# Fitting a nanobody to an ATPase

The target is an ATPase, or possibly one domain of it: MSQTIAAIGEQALLDGFRLAGVSVFASSTDEEIRRAWTALPAHTAVVILTPRSAHALAPVMADPRSPMTVVLP

The starting nanobody, numbered sequentially along its chain: QWQLVESGGGLVQAGGSLRLSCTASGFISEFVMVGWYRQTAGNEREWVAFIFRGGIIIYADSVKGRFTISRDNAKNTVYLQMNSLKPEDTAVYYCAAVRYYDEAALGYWGQGTPVTVSS

Computed backbone of the complex, before any changes:
């Protein structure tokens, strides 16, 4: 029903996104990052990734069924 | 410090148009995301449209084809052009942004601008 803007990565880098209404999945290890990715809501419009999270998820981001991603600098 | 100020809201008949503006006190090029949420009475805020760093733009399904988000870096302003307005678009519209500074994301909200679409 409602679309979600999600973020995955280190909490300290992502805390400000909660203020903007982004659903933050605080994750600090590759395993936590991958688990957060698989737990994303079906209607996720975009996923904001820290650089660490983008590296951990690189193999799956090319899938055309995957949500759009934005990697933080 | 950093502030967002919305303007352009008001009363409009269904089928009409409004253009909302969000002006930042700092350079909008420093935002990793900037855009709009809206809130109807008794409900949670829902996102409407956002521009992300790198030029990615997203729209909620309910507004695609009717609303257009844009930005003018020289004027430090983000716009939401709302066309073909419907009564269900009635809400308070909030500008929201995230700036990435010193390895932290800092979030900002405007105070909101009310939009009423009458039938």
């Amino acid at each position: 029903m409602s679309q979600t803007i999600a973020a995955i990565g280190e909490q300290a880098l992502l805390d400000g996104f909660r203020l903007a209404g982004v659903s933050v999945f605080a994750s600090s290890t590759d395993e936590e990052i991958r688990r957060a990715w698989t737990a994303l809501p079906a209607h996720t419009a975009v996923v904001i990734l820290t650089p660490r999270s983008a590296h951990a998820l690189a193999p799956v981001m090319a899938d055309p069924r995957s949500p759009m991603t934005v990697v933080l600098p | 410090q950093w502030q967002l100020v919305e303007s352009g809201g008001g009363l409009v008949q269904a089928g009409g148009s409004l253009r909302l503006s969000c002006t930042a006190s700092g350079f909008i090029s420093e935002f990793v995301m900037v855009g709009w949420y809206r809130q109807t009475a008794g409900n949670e805020r829902e996102w409407v449209a956002f521009i992300f760093r790198g030029g990615i733009i997203i729209y909620a399904d309910s507004v695609k084809g009717r609303f257009t988000i844009s930005r003018d870096n020289a004027k430090n302003t983000v716009y939401l052009q709302m066309n073909s307005l419907k009564p269900e678009d009635t809400a308070v519209y909030y500008c929201a942004a995230v700036r990435y500074y010193d390895e932290a994301a800092l979030g900002y909200w405007g105070q909101g601008t009310p939009v009423t679409v009458s039938s």

All structures and effects on binding described here are computed predictions, plausible but not measured.

## 1. What do phenylalanine 52 to isoleucine and isoleucine 58 to methionine do?

Both positions lie in CDR2 of the starting nanobody, which has no reliable placement on the target. The pair is expected to hurt. The variant cannot be placed reliably either, so contacts offer no explanation.

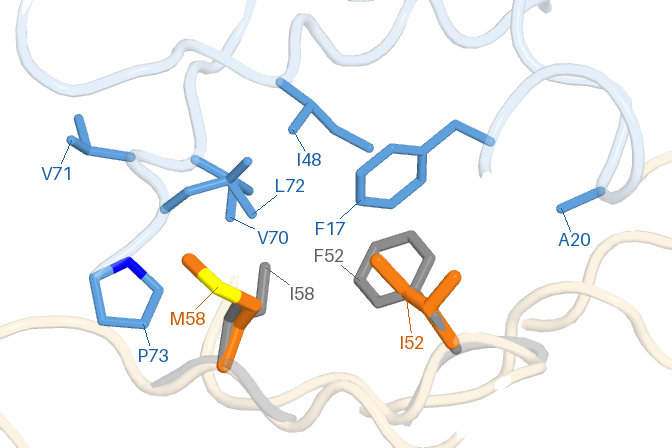
Phenylalanine 52 to isoleucine and isoleucine 58 to methionine, overlaid on the new pose, with old side chains gray, new ones orange and target residues, including Phe17, Ile48 and Val70, blue. In every panel, a dashed line is a polar contact in that particular model; the description keeps to bonds found in a majority of the models.

## 2. How do mutations across two loops fare?

This variant changes phenylalanine 52 to asparagine in CDR2, plus tyrosine 100 to arginine, alanine 104 to valine and tyrosine 108 to asparagine in CDR3. Together they are predicted to diminish binding. With the pose still uncertain, none can be singled out.

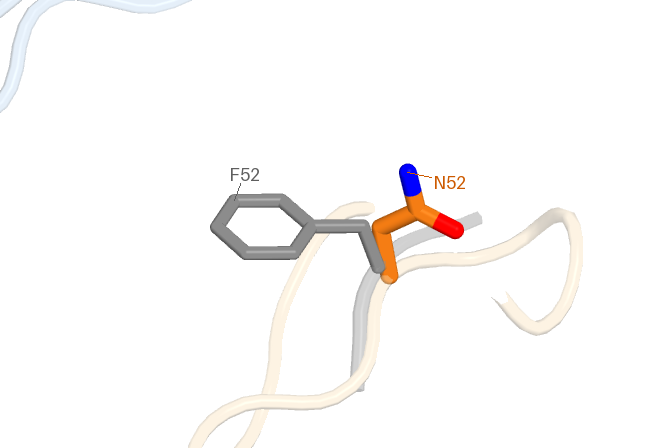
Phenylalanine 52 to asparagine, overlaid on the new pose, with no target residue near enough to draw.

## 3. Does tyrosine 108 to leucine matter?

This CDR3 tyrosine has no established target partner. Predicted binding hardly changes and the pose stays unresolved, so the starting design remains the current lead.

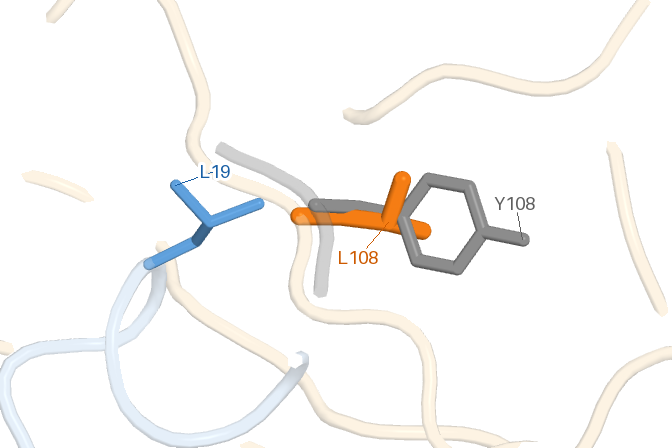
Tyrosine 108 to leucine near target Leu19.

## 4. What about alanine 105 to serine?

The mutation adds a hydroxyl to another CDR3 residue with no known contacts. The modelled interface improves greatly, making this variant the current lead.

Ser105 forms backbone-to-backbone hydrogen bonds with target Ala12 and Gly16. It also bonds to the backbone of target Leu13, Asp15 and Gly16, and rests against Leu13 and Phe17. A small polar side chain probably anchors the loop by fitting close to this helix's backbone.

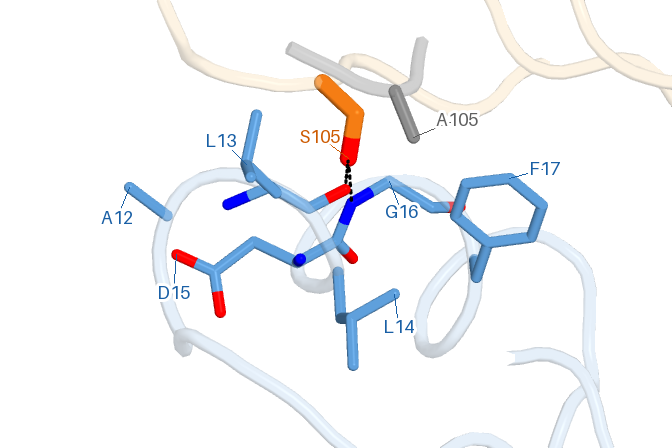
Alanine 105 to serine beside target residues Ala12 through Phe17.

## 5. What happens when positions 52, 100, 106 and 107 change together?

The mutations are phenylalanine 52 to tyrosine, tyrosine 100 to isoleucine, leucine 106 to valine and glycine 107 to proline. Phe52 contacts target Ile48 and Val70, and Tyr100 meets target Pro73. Leu106 and Gly107 only graze the target helix.

The modelled interface deteriorates. Tyr52 keeps the same partners, Ile100 shifts to target Leu13, Val106 has no lasting contact, and Pro107 presses on target Gly16 and Leu19. Ser105 loses its backbone-to-backbone bond with target Gly16, suggesting a disturbed anchor, though no single mutation can be blamed.

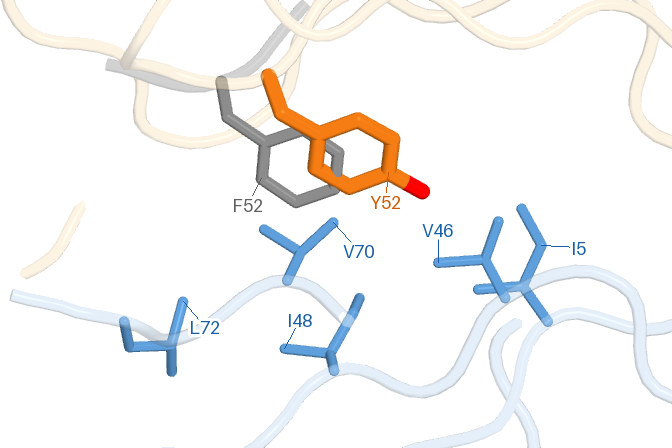
Phenylalanine 52 to tyrosine near target Val46, Ile48 and Val70.

## 6. What does phenylalanine 52 to isoleucine do alone?

The Phe52 ring lies against Ile48 and Val70 on the target's strands. Replacing it is predicted to be damaging. Ile52 retains only Val70, probably because it is too short to span both.

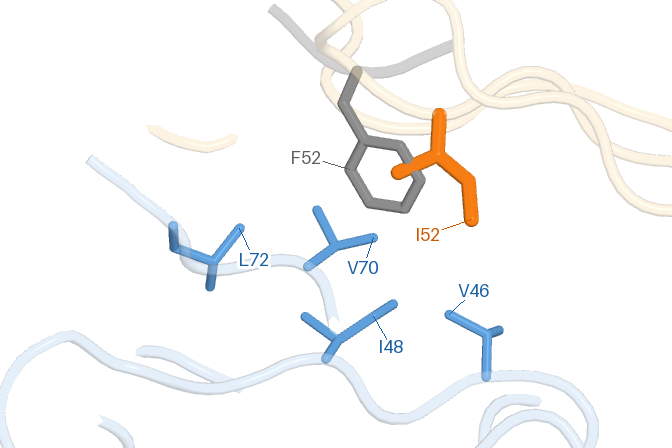
Phenylalanine 52 to isoleucine near target Ile48 and Val70.

## 7. How about alanine 104 to arginine with leucine 106 to serine?

Ala104 sits against target Ala12, while Leu106 brushes target Gly16. The pair is predicted to be tolerated but is not kept. Arg104 finds no stable partner and Ser106 still only brushes Gly16, suggesting that neither original side chain contributes much.

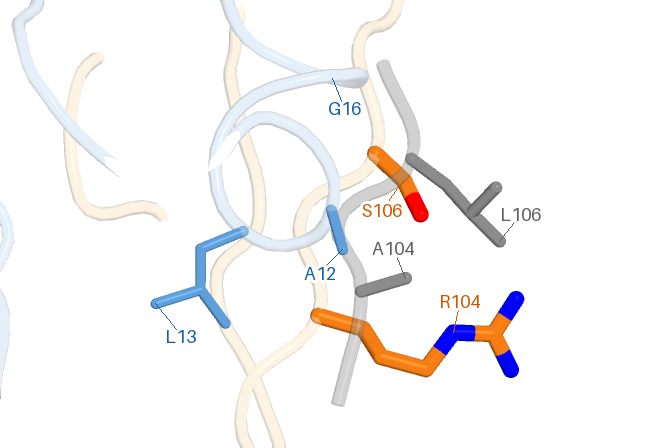
Alanine 104 to arginine and leucine 106 to serine near target Ala12, Leu13 and Gly16.

## 8. What follows from aspartate 102 to tyrosine and glycine 107 to alanine?

In CDR3, Asp102 has no consistent contact, and Gly107 skims target Gly16 and Leu19. The pair is predicted to boost binding, and both mutations enter the current lead.

Ala107 nestles against target Gly16, Leu19 and Ala20, while Tyr102 finds no regular partner and framework Tyr37 loses its hold on target Gly21. The added methyl plausibly fills a gap along the helix, although its effect is not isolated.

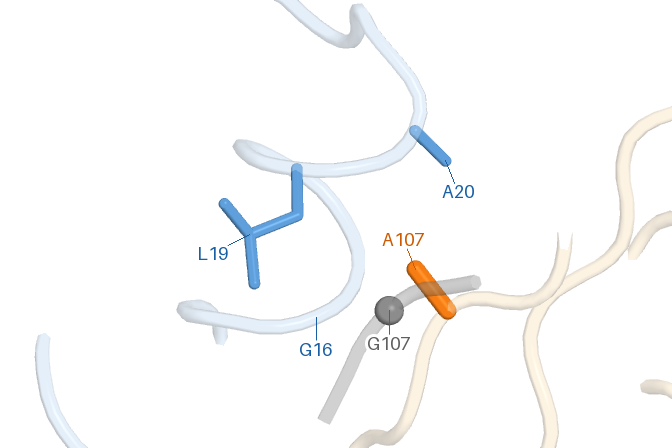
Glycine 107 to alanine beside target Gly16, Leu19 and Ala20.

## 9. Does isoleucine 56 to threonine make a difference?

Ile56 in CDR2 touches target Met68. The modelled interface holds level, and the current lead stands. Thr56 contacts target Val70 instead, perhaps an even trade.

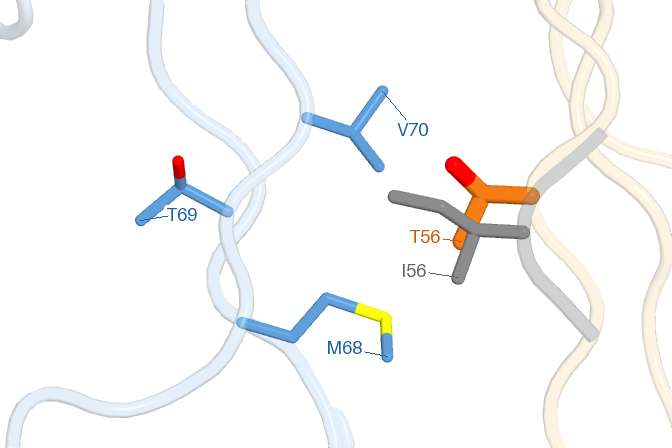
Isoleucine 56 to threonine near target Met68 and Val70.

## 10. What is the effect of methionine 33 to isoleucine?

Met33 in CDR1 reaches target Phe17 and Val22. The mutation is expected to hurt badly. Ile33 keeps only Phe17, and its shorter, branched shape may fit poorly where flexible methionine can adapt.

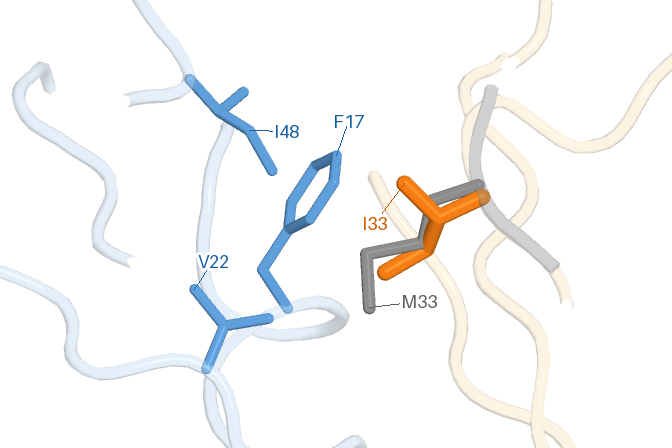
Methionine 33 to isoleucine near target Phe17, Val22 and Ile48.

## 11. And glutamate 103 to glycine?

Glu103 in CDR3 makes only glancing contact with target Leu13. Removing its side chain is predicted to be neutral, leaving the current lead in place. Gly103 grazes target Ala12 and Leu13, so the glutamate seems dispensable. Contacts also shift elsewhere, with Met33 losing target Val22.

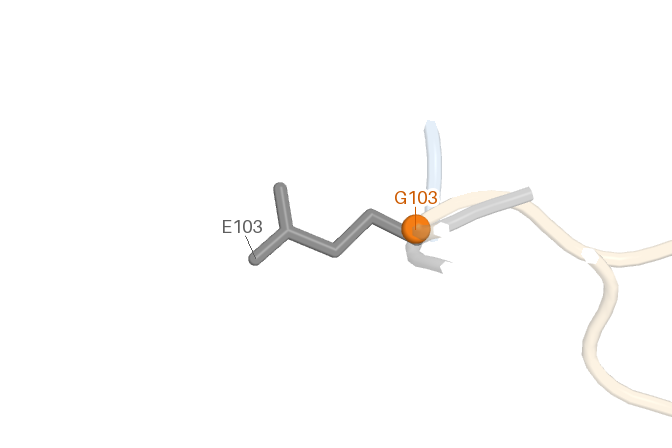
Glutamate 103 to glycine, overlaid on the new pose, with no target residue close enough to show.

## 12. How do methionine 33 to leucine and phenylalanine 52 to isoleucine combine?

In the current lead, Met33 contacts target Phe17 and Val22, while Phe52 covers target Val46, Ile48 and Val70. The modelled interface deteriorates sharply. Leu33 loses Val22 and Ile52 loses Ile48, echoing the single mutations at these positions. Shape seems to matter here as well as hydrophobicity, though leucine's share of the damage is unknown.

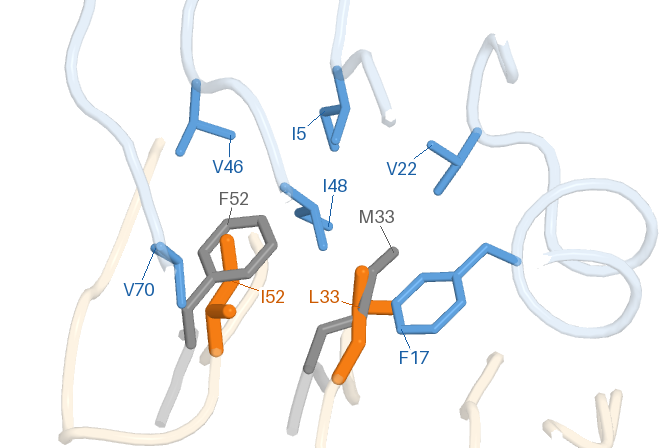
Methionine 33 to leucine and phenylalanine 52 to isoleucine near target Phe17, Val22, Ile48 and Val70.

## 13. Where does isoleucine 56 to methionine lead?

Ile56 still rests on target Met68. Predicted binding stays about the same, and the mutation is not retained. Met56 reaches both target Met68 and Val70, while binder Val32 loses target Leu72. Position 56 appears to accept varied side chains.

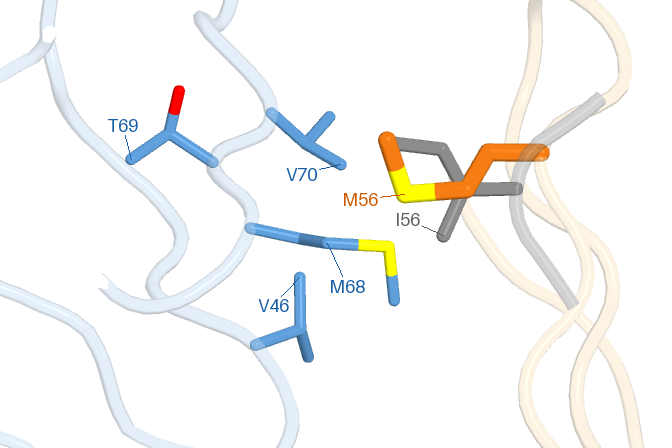
Isoleucine 56 to methionine near target Val46, Met68 and Val70.

## 14. What comes of valine 98 to phenylalanine?

Val98 in CDR3 sits against target Gly16 and Phe17. The mutation is predicted to diminish binding severely. Phe98 contacts target Phe17 and Ala20, and both it and Ala107 lose target Gly16. The bulky ring probably wedges the loop away from the helix.

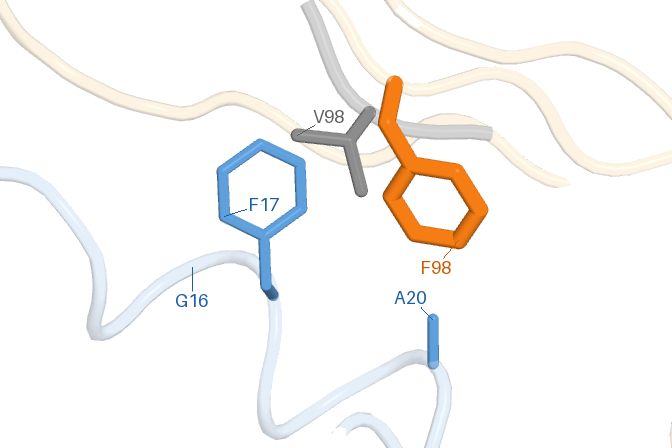
Valine 98 to phenylalanine beside target Gly16, Phe17 and Ala20.

## 15. What if CDR2 and CDR3 each take a pair of mutations?

This variant combines isoleucine 56 to threonine, isoleucine 58 to valine, glutamate 103 to glycine and alanine 104 to tyrosine. Beforehand, Ile56 touches target Met68, and Ile58 meets target Ile5, Ala45 and Val46. Glu103 skims target Leu13, while Ala104 has no persistent partner.

The combination is predicted to be advantageous and becomes the current lead. Thr56 meets target Val70, Val58 contacts target Val46 and Met68, Gly103 grazes the helix, and Tyr104 lies against target Ala12. Framework Tyr37 regains target Gly21, and Trp47 trades target Ala45 for Thr4 and Val46. Since Thr56 and Gly103 are each neutral alone, the gain may come from Val58, Tyr104 or the mutations acting together.

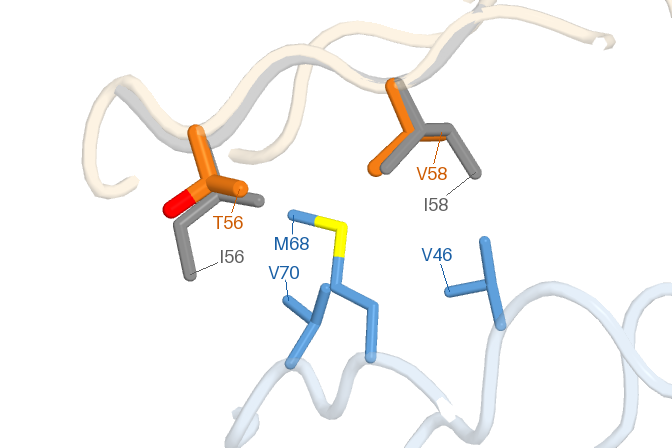
Isoleucine 58 to valine and isoleucine 56 to threonine, overlaid on the new pose near target Val46, Met68 and Val70.

## 16. How does serine 105 to aspartate play out?

Ser105 hydrogen-bonds to the backbone of target Ala12, Leu13 and Gly16. The swap is predicted to be highly damaging. Asp105 bonds to the backbone of target Gly16 and Phe17, but the backbone-to-backbone bonds vanish, as does Tyr100's bond to target Pro73. A larger, charged carboxylate cannot donate a hydrogen bond as serine's hydroxyl does, which likely unseats the loop.

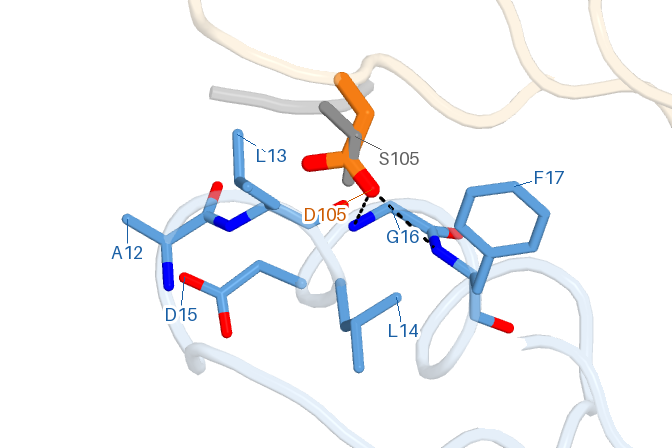
Serine 105 to aspartate beside target residues Ala12 through Phe17.

## 17. What do phenylalanine 52 to tryptophan and tyrosine 104 to phenylalanine bring?

Phe52 contacts target Ile48 and Val70, and Tyr104 touches target Ala12. These mutations are expected to hurt considerably. Both new rings keep those partners, and Trp52 adds target Phe17, but Tyr100 loses its bond to target Pro73 and Trp47 slips from target Val46 to Ala45. Tryptophan may crowd the interface, though the missing hydroxyl at 104 could also matter.

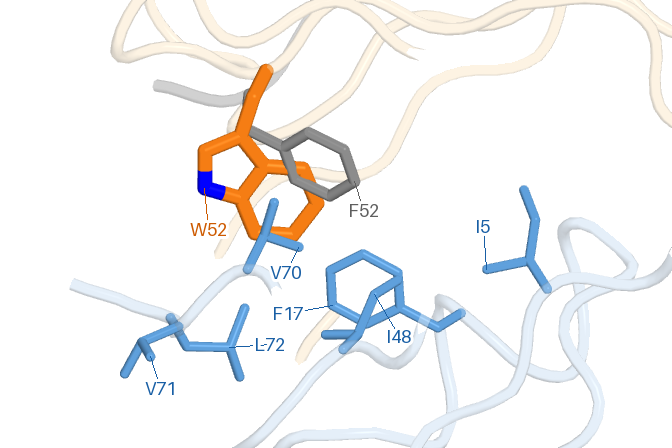
Phenylalanine 52 to tryptophan near target Phe17, Ile48 and Val70.

## What this target wants from a binder

Variant 15 is the best design overall: QWQLVESGGGLVQAGGSLRLSCTASGFISEFVMVGWYRQTAGNEREWVAFIFRGGTIVYADSVKGRFTISRDNAKNTVYLQMNSLKPEDTAVYYCAAVRYYYGYSLAYWGQGTPVTVSS

It carries Thr56, Val58, Tyr102, Gly103, Tyr104, Ser105 and Ala107. Its interface is confidently modelled, and its predicted binding is far better than the starting nanobody's.

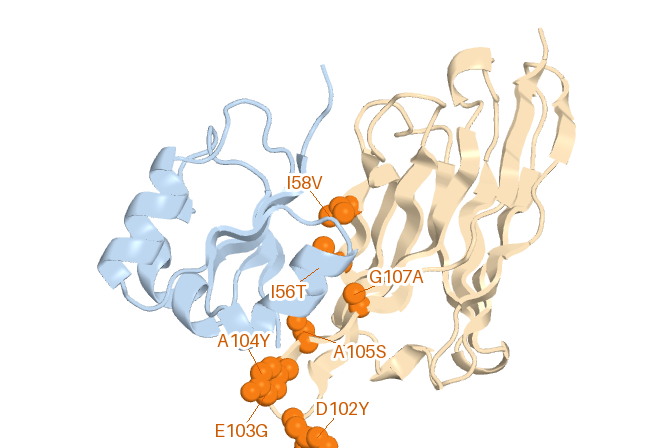
The final complex, with the target pale blue, the binder pale orange and mutated side chains as orange spheres.

The predictions favor small side chains against the target helix from Ala12 to Ala20: above all serine at 105 for backbone hydrogen bonds, then valine at 98 and probably alanine at 107. They also favor flexible methionine at 33 against target Phe17, and phenylalanine at 52 spanning target Ile48 and Val70.

Around this core, Tyr100 bonds to target Pro73. The framework contributes too: Tyr37 and Trp109 bond to the target backbone around Ala20, Asp61 bonds to target Gln3, and Trp47 lies across the target's strands.

Positions 56 and 103 appear forgiving. The predictions argue against aspartate at 105, a bulky ring at 98, branched replacements at 33 and isoleucine at 52. Larger rings at 52, tried only alongside other mutations, also look unpromising.